A binder to this chitin-binding type-2 domain-containing protein from Thermomonosporaceae faced a mixed surface, where aromatic rings and a methionine lay among amides, hydroxyls and carboxylates. The chemical problem was to cover the nonpolar groups without depriving their polar neighbors of hydrogen-bond partners. Nothing was tested at the bench, and all structures and binding effects described here were computed.

Target sequence: MHTTLSKLTATAAAAVALTSLYPAAAHAGQAVRSFVYKGQTCEDHSYDRTASYHCWAGPPDAQMYQTQARCSDGSYKHGNYEWYTSKYFSLVSCPPGTSVTWSRPEPQYD

Starting nanobody (VHH): QVQLVESGGGLVQAGGSLRLSCAASGSILSDYGAGWYRQAPGKQRELVAAITRKGKIIYADSVKGRFTLSRDNAKNTVYLQMNSLKPEDTAVYYCNVQRGGSYWGQGTQVTVSS

Here is the predicted structure of the unmutated complex.
Amino acid sequence: MHTTLSKLTATAAAAVALTSLYPAAAHAGQAVRSFVYKGQTCEDHSYDRTASYHCWAGPPDAQMYQTQARCSDGSYKHGNYEWYTSKYFSLVSCPPGTSVTWSRPEPQYD
Amino acid sequence: QVQLVESGGGLVQAGGSLRLSCAASGSILSDYGAGWYRQAPGKQRELVAAITRKGKIIYADSVKGRFTLSRDNAKNTVYLQMNSLKPEDTAVYYCNVQRGGSYWGQGTQVTVSS
């Protein structure tokens, strides 16, 4: 399981706590930096123990993606799947008392 | 103009089965992605199952092994076979098509009594 550094180089955190409740409207007044990973164009909306991504463009051989995270207790978690055309975020939370040590939006290749 | 008509919802006891149908017009489903979302009262709408334009089928973890998504291209219809239903599956189920954006049906109520 070799994680790449590509996610870490483009991630900009913003006030993501509000984005999980109001995905489109909660972005007002906050700058969220986009990044590119595996041909996806995404925003990192992670907060607290939650890895959260909104990707609106993907590689030509994928229509959907899924947020995946490693937690500080060593566990591996998968979030909900979403379309690149969706307004909904893909997110997953680590258990209480743990933190997200690594996360990324993974394309679901056809 | 894309129109989606859902059917097959209803009341069922826990452990029962329902089959949802989504008939599309104004769009050919096999050319696009399609699937089902659901929304329970007070909760956000969530993806249940999807089929990509190239035929990959994806399920939410909570329904995997119990629900089966299929597509009948001749009838331009997607189906969601829902087996081993639980009260937690109670929701309005929405058909969805991805054609330059999201298109939604009117929703069909599924109620699972314990």
């Amino acid at each position: 399981m070799h994680t790449t550094l590509s996610k870490l180089t483009a991630t900009a955190a913003a006030a993501v706590a509000l984005t999980s409740l109001y995905p489109a409207a909660a972005h007002a007044g906050q700058a969220v930096r986009s990044f590119v990973y595996k041909g996806q164009t995404c925003e990192d909306h992670s907060y607290d123990r939650t890895a959260s991504y909104h990707c609106w463009a993907g590689p030509p051989d994928a229509q959907m993606y899924q947020t995946q995270a490693r937690c500080s207790d060593g566990s591996y978690k998968h979030g909900n799947y979403e379309w690149y055309t969706s307004k909904y975020f893909s997110l997953v939370s680590c258990p209480p008392g743990t933190s997200v040590t690594w996360s990324r939006p993974e394309p679901q290749y056809d | 103009q894309v129109q989606l008509v859902e059917s097959g919802g209803g009341l069922v006891q826990a452990g029962g089965s329902l089959r949802l149908s989504c008939a599309a017009s104004g769009s050919i489903l096999s050319d696009y992605g399609a699937g089902w979302y659901r929304q329970a009262p007070g909760k956000q709408r969530e993806l249940v199952a999807a089929i990509t334009r190239k035929g990959k089928i994806i399920y939410a973890d909570s329904v995997k092994g119990r629900f089966t998504l299929s597509r009948d291209n001749a009838k331009n219809t997607v189906y969601l076979q829902m087996n081993s239903l639980k009260p937690e599956d109670t929701a309005v189920y929405y058909c969805n098509v991805q054609r330059g954006g999201s298109y939604w049906g009117q929703g069909t109520q599924v109620t699972v009594s314990s």

Residues were numbered sequentially along each chain, not by an antibody scheme. Initially, the binder's CDR2 lay against target Q63, M64, Y81 and Q108 to D110, while its framework and CDR3 met target E82, W83, T85 and Y88. Each round modified the reference, the best binder so far.

## Round 1: position 33

G to P at position 33, in CDR1, was predicted to be strongly unfavorable for binding. Glycine had only grazed target Q63 and W83. Proline rested against W83, but CDR2 lost contacts with target Q63 and Q108, suggesting that the rigid ring disturbed the neighboring loop. The starting design remained the reference.

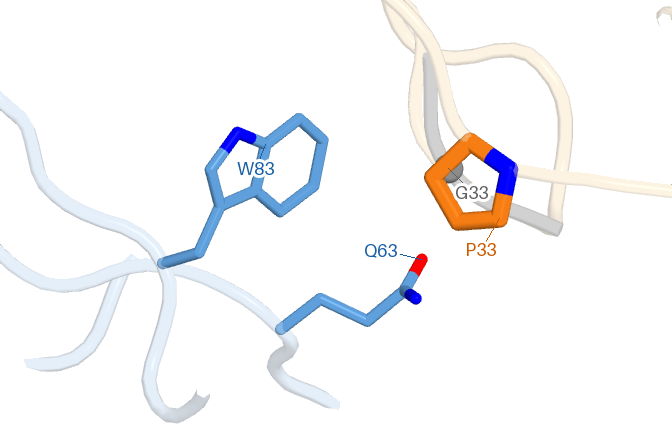
G to P at position 33 near target Q63 and W83, with the old side chain gray, the new one orange and target residues blue. The close-ups each come from a single predicted structure, whose polar contacts are dashed; a bond that most other predictions lack is treated as absent in the text.

## Round 2: position 102

Carrying S to T at position 102, in CDR3, the binder was expected to attach more firmly. Serine had brushed target T85; threonine also brushed S86, and binder Y37 gained packing with target E82. The added methyl may have steadied the loop, though such light contacts explained little. This variant became the reference.

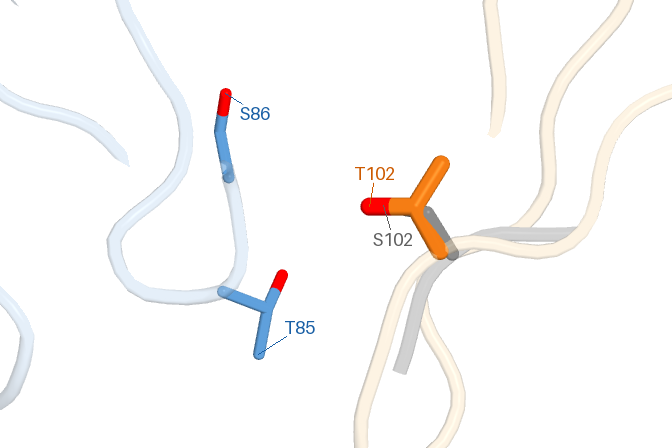
S to T at position 102, beside target T85 and S86.

## Round 3: positions 50, 51 and 102

Together, A to I at position 50, I to V at 51 and T to S at 102 sharply reduced predicted binding. In CDR2, I50 met target M64 and W83 as alanine had, and residue 51 stayed peripheral. Binder Y37 exchanged its hydrogen bond to target E82 for one to W83 and lost packing with both. Crowding by isoleucine was plausible, but the previous gain had also been reversed.

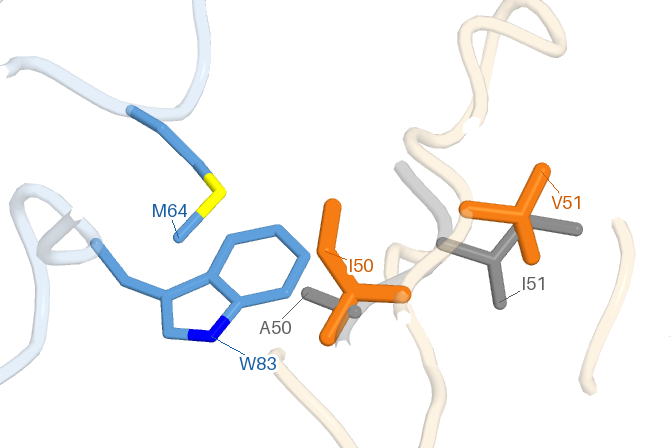
A to I at position 50 and I to V at 51, with target M64 and W83.

## Round 4: position 34

Relative to the reference, A to M at position 34, in CDR1, seemed in the model to disfavor complex formation. Both residues only skimmed target W83, so the contacts left the loss unexplained.

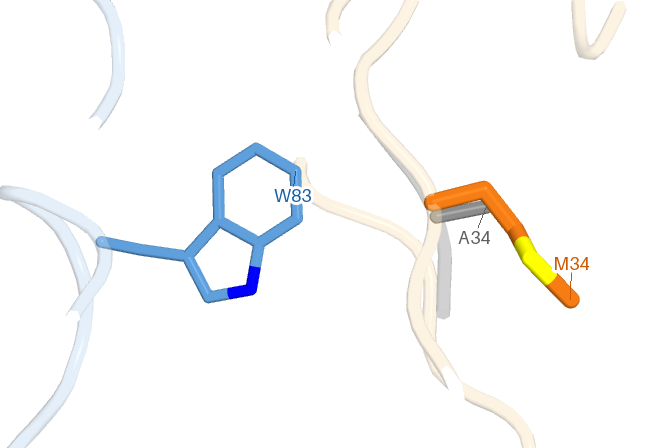
A to M at position 34, near target W83.

## Round 5: position 58

I to V at position 58, in CDR2, was predicted to be favorable for binding. Valine kept target M64 and Y81 but no longer reached Q108. Binder T52 gained contact with M64, while binder K56 lost its hydrogen bond to the target Y109 backbone. The shorter side chain perhaps let the loop settle closer to M64, and it was retained.

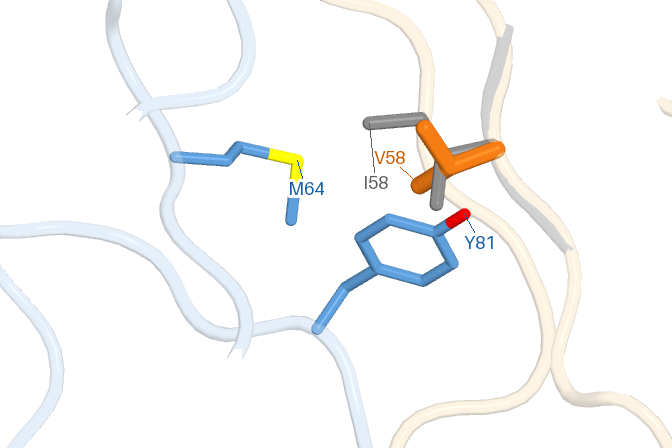
I to V at position 58 with target M64 and Y81, the old binder superimposed on the new pose.

## Round 6: positions 50, 53 and 58

With A to S at position 50, R to I at 53 and V to T at 58, the binder was expected to attach far less firmly. S50 and I53 preserved their predecessors' contacts, whereas T58 kept target Y81 but lost M64. New hydroxyls beside nonpolar target M64 and W83 may have been costly to desolvate, although no substitution was isolated.

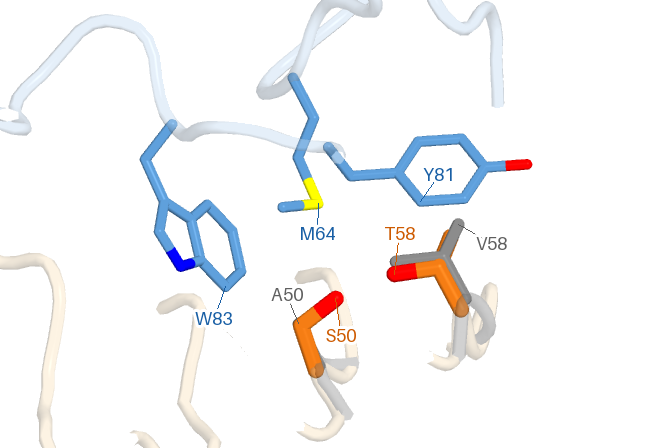
A to S at position 50 and V to T at 58, with target M64, Y81 and W83.

## Round 7: positions 34, 52 and 58

Combined, A to T at position 34, T to M at 52 and V to N at 58 boosted predicted binding. T52 had touched target Q63 and M64 and hydrogen-bonded to D110. Methionine gave up that bond but spanned Q63, M64, W83, Q108 and D110, as suited a long, flexible side chain. The backbones of binder R53 and K54 now bonded to D110, and K54 formed a salt bridge with target D61.

Binder T34 remained marginal, and N58 kept target Y81 but lost M64. Credit could not be divided among the three, which all entered the reference.

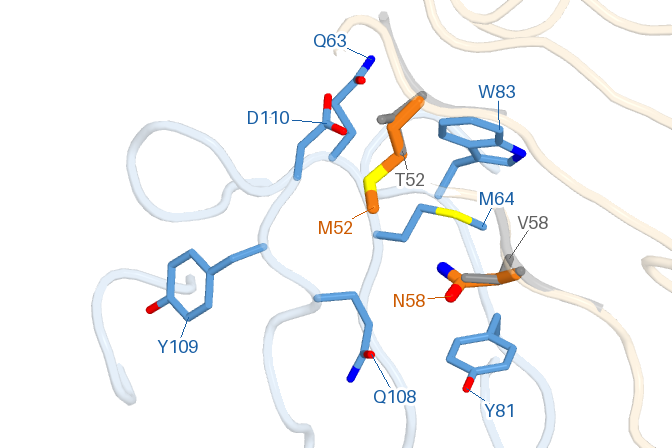
T to M at position 52 and V to N at 58, with target Q63, M64, Y81, W83 and Q108 to D110.

## Round 8: positions 50, 51 and 52

A to P at position 50, I to R at 51 and M to T at 52 together appeared to disfavor the modelled complex. Residues 50 and 51 kept their partners. T52 regained its bond to target D110 but lost W83 and Q108, and the salt bridge and backbone bonds acquired in round 7 vanished.

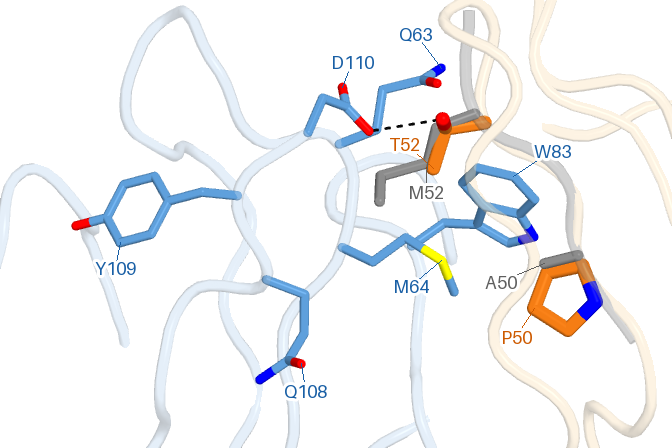
M to T at position 52 and A to P at 50, with target Q63, M64, W83 and Q108 to D110.

## Round 9: position 33

G to L at position 33 was computed to be highly unfavorable for binding. Leucine pressed against target Q63 and W83, which glycine had scarcely reached, but binder M52 lost W83 and binder G55 lost its backbone bond to target D110. The added bulk apparently competed with CDR2 for space.

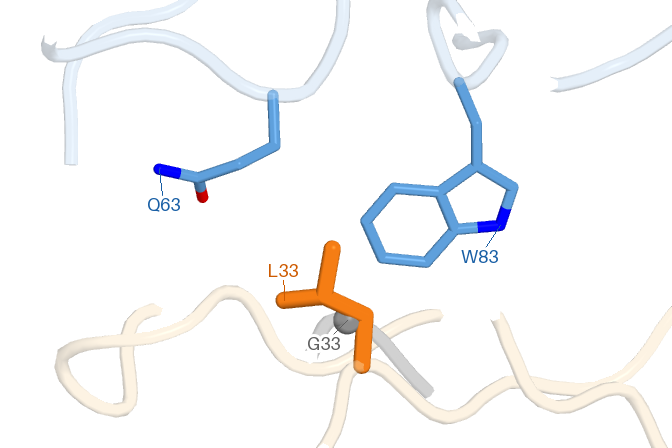
G to L at position 33, with target Q63 and W83.

## Round 10: position 33

Carrying G to N at position 33, the binder was predicted to hold much less firmly. Asparagine contacted target Q63 and W83 and hydrogen-bonded to Q63, while binder R53 lost its backbone bond to that glutamine. With rigid, nonpolar and polar replacements all disfavored, glycine's small size or backbone freedom probably mattered.

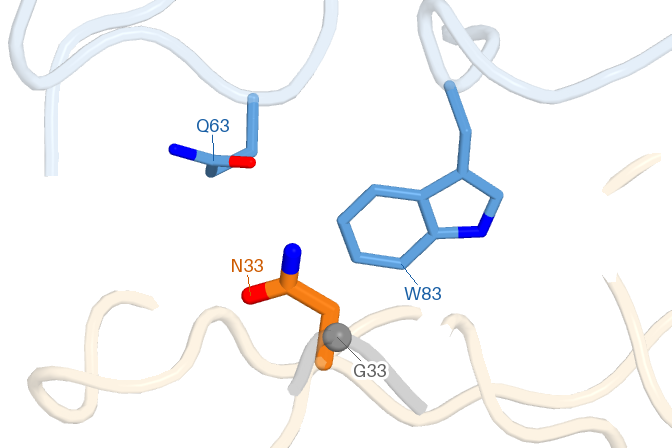
G to N at position 33, with target Q63 and W83.

## Round 11: position 56

K to R at position 56, in CDR2, did not appreciably alter predicted binding. Arginine preserved lysine's packing and backbone bond with target D110, adding hydrogen bonds to target Q108 and the Y109 backbone. These may merely have replaced bonds to water, and the reference kept lysine.

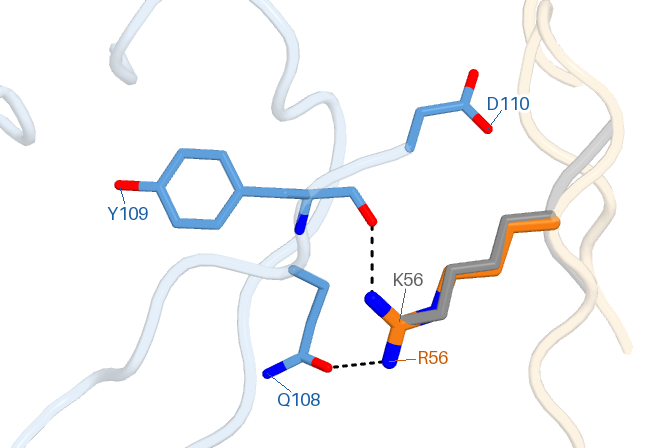
K to R at position 56, with target Q108, Y109 and D110.

## Round 12: positions 52, 100 and 102

Relative to the reference, M to T at position 52, G to D at 100 and T to S at 102 seemed to disfavor the predicted complex. In CDR3, D100 lost glycine's faint contact with target T85, while S102 stayed peripheral. T52 again lost target W83 and Q108, and the same salt bridge and backbone bonds disappeared as in round 8. The recurrence suggested, without proving, that methionine supported this network.

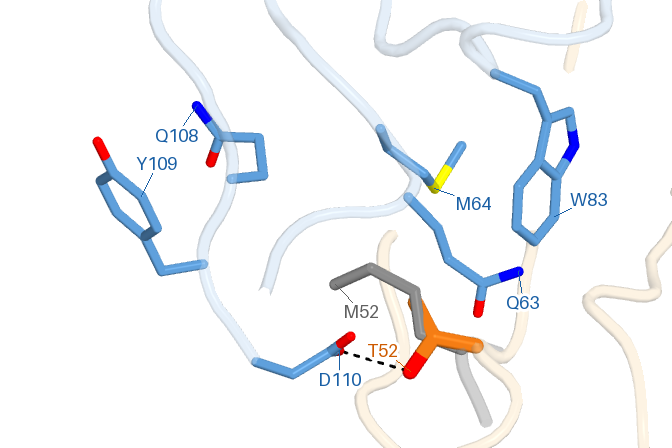
M to T at position 52, with target Q63, M64, W83 and Q108 to D110.

## Round 13: positions 50, 101 and 102

The combination of A to D at position 50, G to L at 101 and T to H at 102 was predicted to be very unfavorable. No reliable binding geometry emerged, so new contacts could not be assigned. A carboxylate where alanine had met target M64 and W83 was one plausible cause, and added bulk near target T85 another.

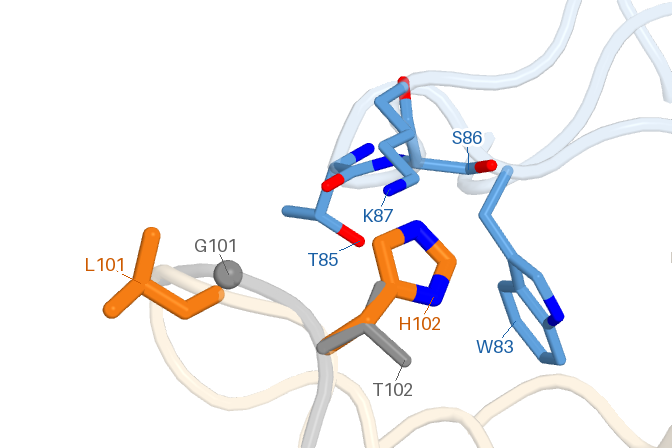
T to H at position 102 and G to L at 101, superimposed on the earlier design's pose, with target W83 and T85 to K87.

## Round 14: positions 51, 96 and 98

Bearing I to L at position 51, N to R at 96 and Q to W at 98, the binder was expected to attach far more weakly. L51 stayed marginal. In CDR3, R96 formed a salt bridge with target E82, where asparagine had only grazed W83, and W98 covered target W83 through S86 but lacked glutamine's hydrogen bond to T85. Binder Y37 lost packing with E82 and W83, perhaps displaced by the larger residues.

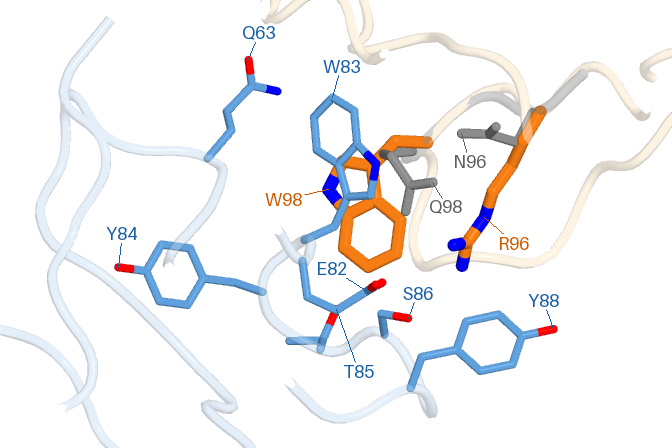
Q to W at position 98 and N to R at 96, with target Q63, E82 to S86 and Y88.

## Round 15: positions 32, 33 and 58

Jointly, Y to R at position 32, G to S at 33 and N to D at 58 greatly reduced predicted binding. The original CDR1 pair had skimmed target Q63, and N58 had rested on target Y81, but the variant could not be placed reliably. Losing G33 may have sufficed, leaving the new charges unjudged.

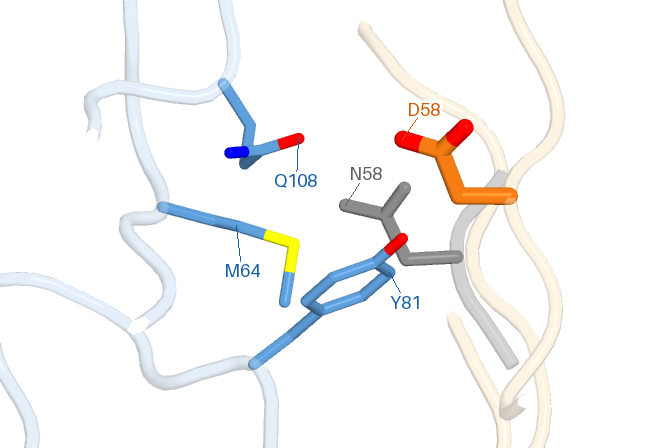
N to D at position 58, with target M64, Y81 and Q108.

## Round 16: positions 33, 51 and 96

G to V at position 33, I to T at 51 and N to R at 96 appeared to strongly disfavor the modelled complex. V33 and R96 both leaned on target W83, previously just brushed from these positions, while T51 stayed peripheral. Binder Q98 lost W83 and binder G55 lost its bond to target D110, again consistent with crowding.

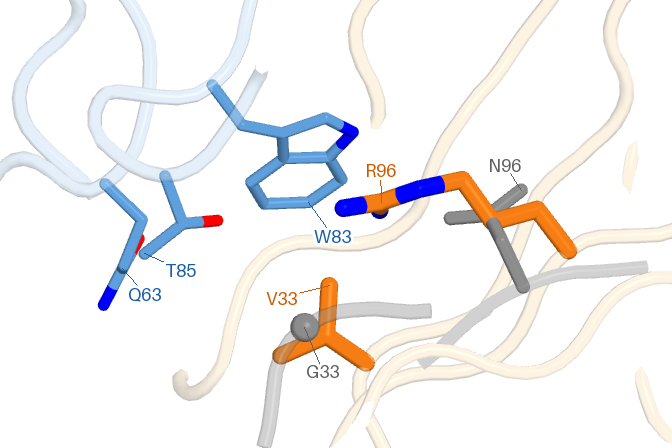
N to R at position 96 and G to V at 33, with target Q63, W83 and T85.

## Round 17: positions 53, 56 and 101

R to Y at position 53, K to E at 56 and G to L at 101 were together predicted to be severely unfavorable. No dependable pose was obtained. Binder R53 and K56 had both bonded to target D110 through their backbones, and glutamate might have been repelled there, although L101, shared with round 13, was also suspect.

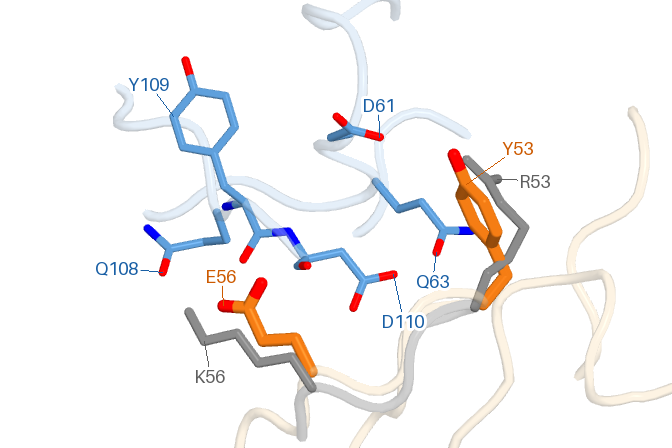
R to Y at position 53 and K to E at 56, superimposed on the earlier design's pose, with target D61, Q63 and Q108 to D110.

## Round 18: position 53

Carrying R to T at position 53, the binder was expected to attach with about equal firmness. Threonine kept the backbone bonds to target Q63 and D110 and replaced arginine's packing against Q63 with another hydrogen bond. The main chain thus seemed to matter more than the charge, and the reference stood.

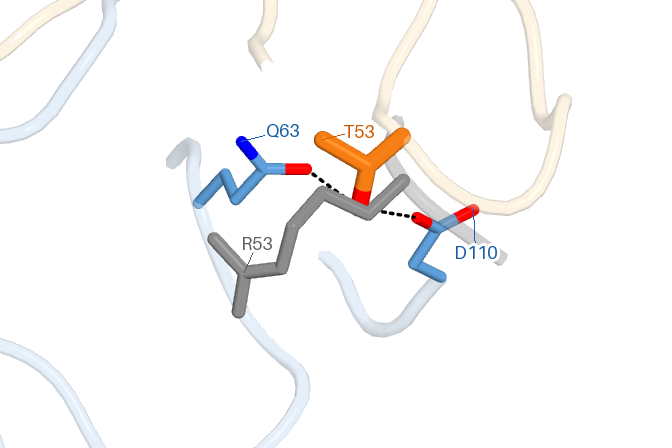
R to T at position 53, with target Q63 and D110.

## What the predictions favored

The best design came from round 7 and carried T34, M52, N58 and T102. Its interface was modelled with confidence, and its predicted binding far exceeded that of the starting design.

Final sequence: QVQLVESGGGLVQAGGSLRLSCAASGSILSDYGTGWYRQAPGKQRELVAAIMRKGKINYADSVKGRFTLSRDNAKNTVYLQMNSLKPEDTAVYYCNVQRGGTYWGQGTQVTVSS

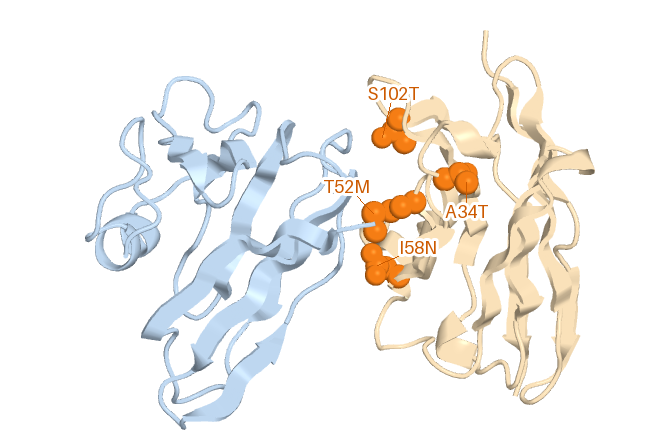
The final complex, with the target pale blue, the binder pale orange and side chains differing from the start as orange spheres.

The predictions favored a long, flexible nonpolar residue at binder position 52, reaching target M64 and W83, with a small alanine at 50. The backbone of binder residues 53 to 56 bonded to target D110, and binder K54 paired with target D61. Position 53 accepted arginine or threonine, and 56 either lysine or arginine. Near target Y81, the favored designs had compact valine or asparagine at 58.

Elsewhere, binder Y37 supplied a ring and hydroxyl for target E82, W83 and Y88, while binder R45 and W104 also covered Y88. Binder Q98 offered an amide to target T85, and threonine was preferred to serine at 102.

The models argued most clearly against replacing binder G33 and, from combined substitutions only, against added bulk at 50, 96, 98 or 101 and acidic residues at 50 or 56. New contacts with target W83 repeatedly accompanied weaker predicted binding when established contacts were lost in exchange.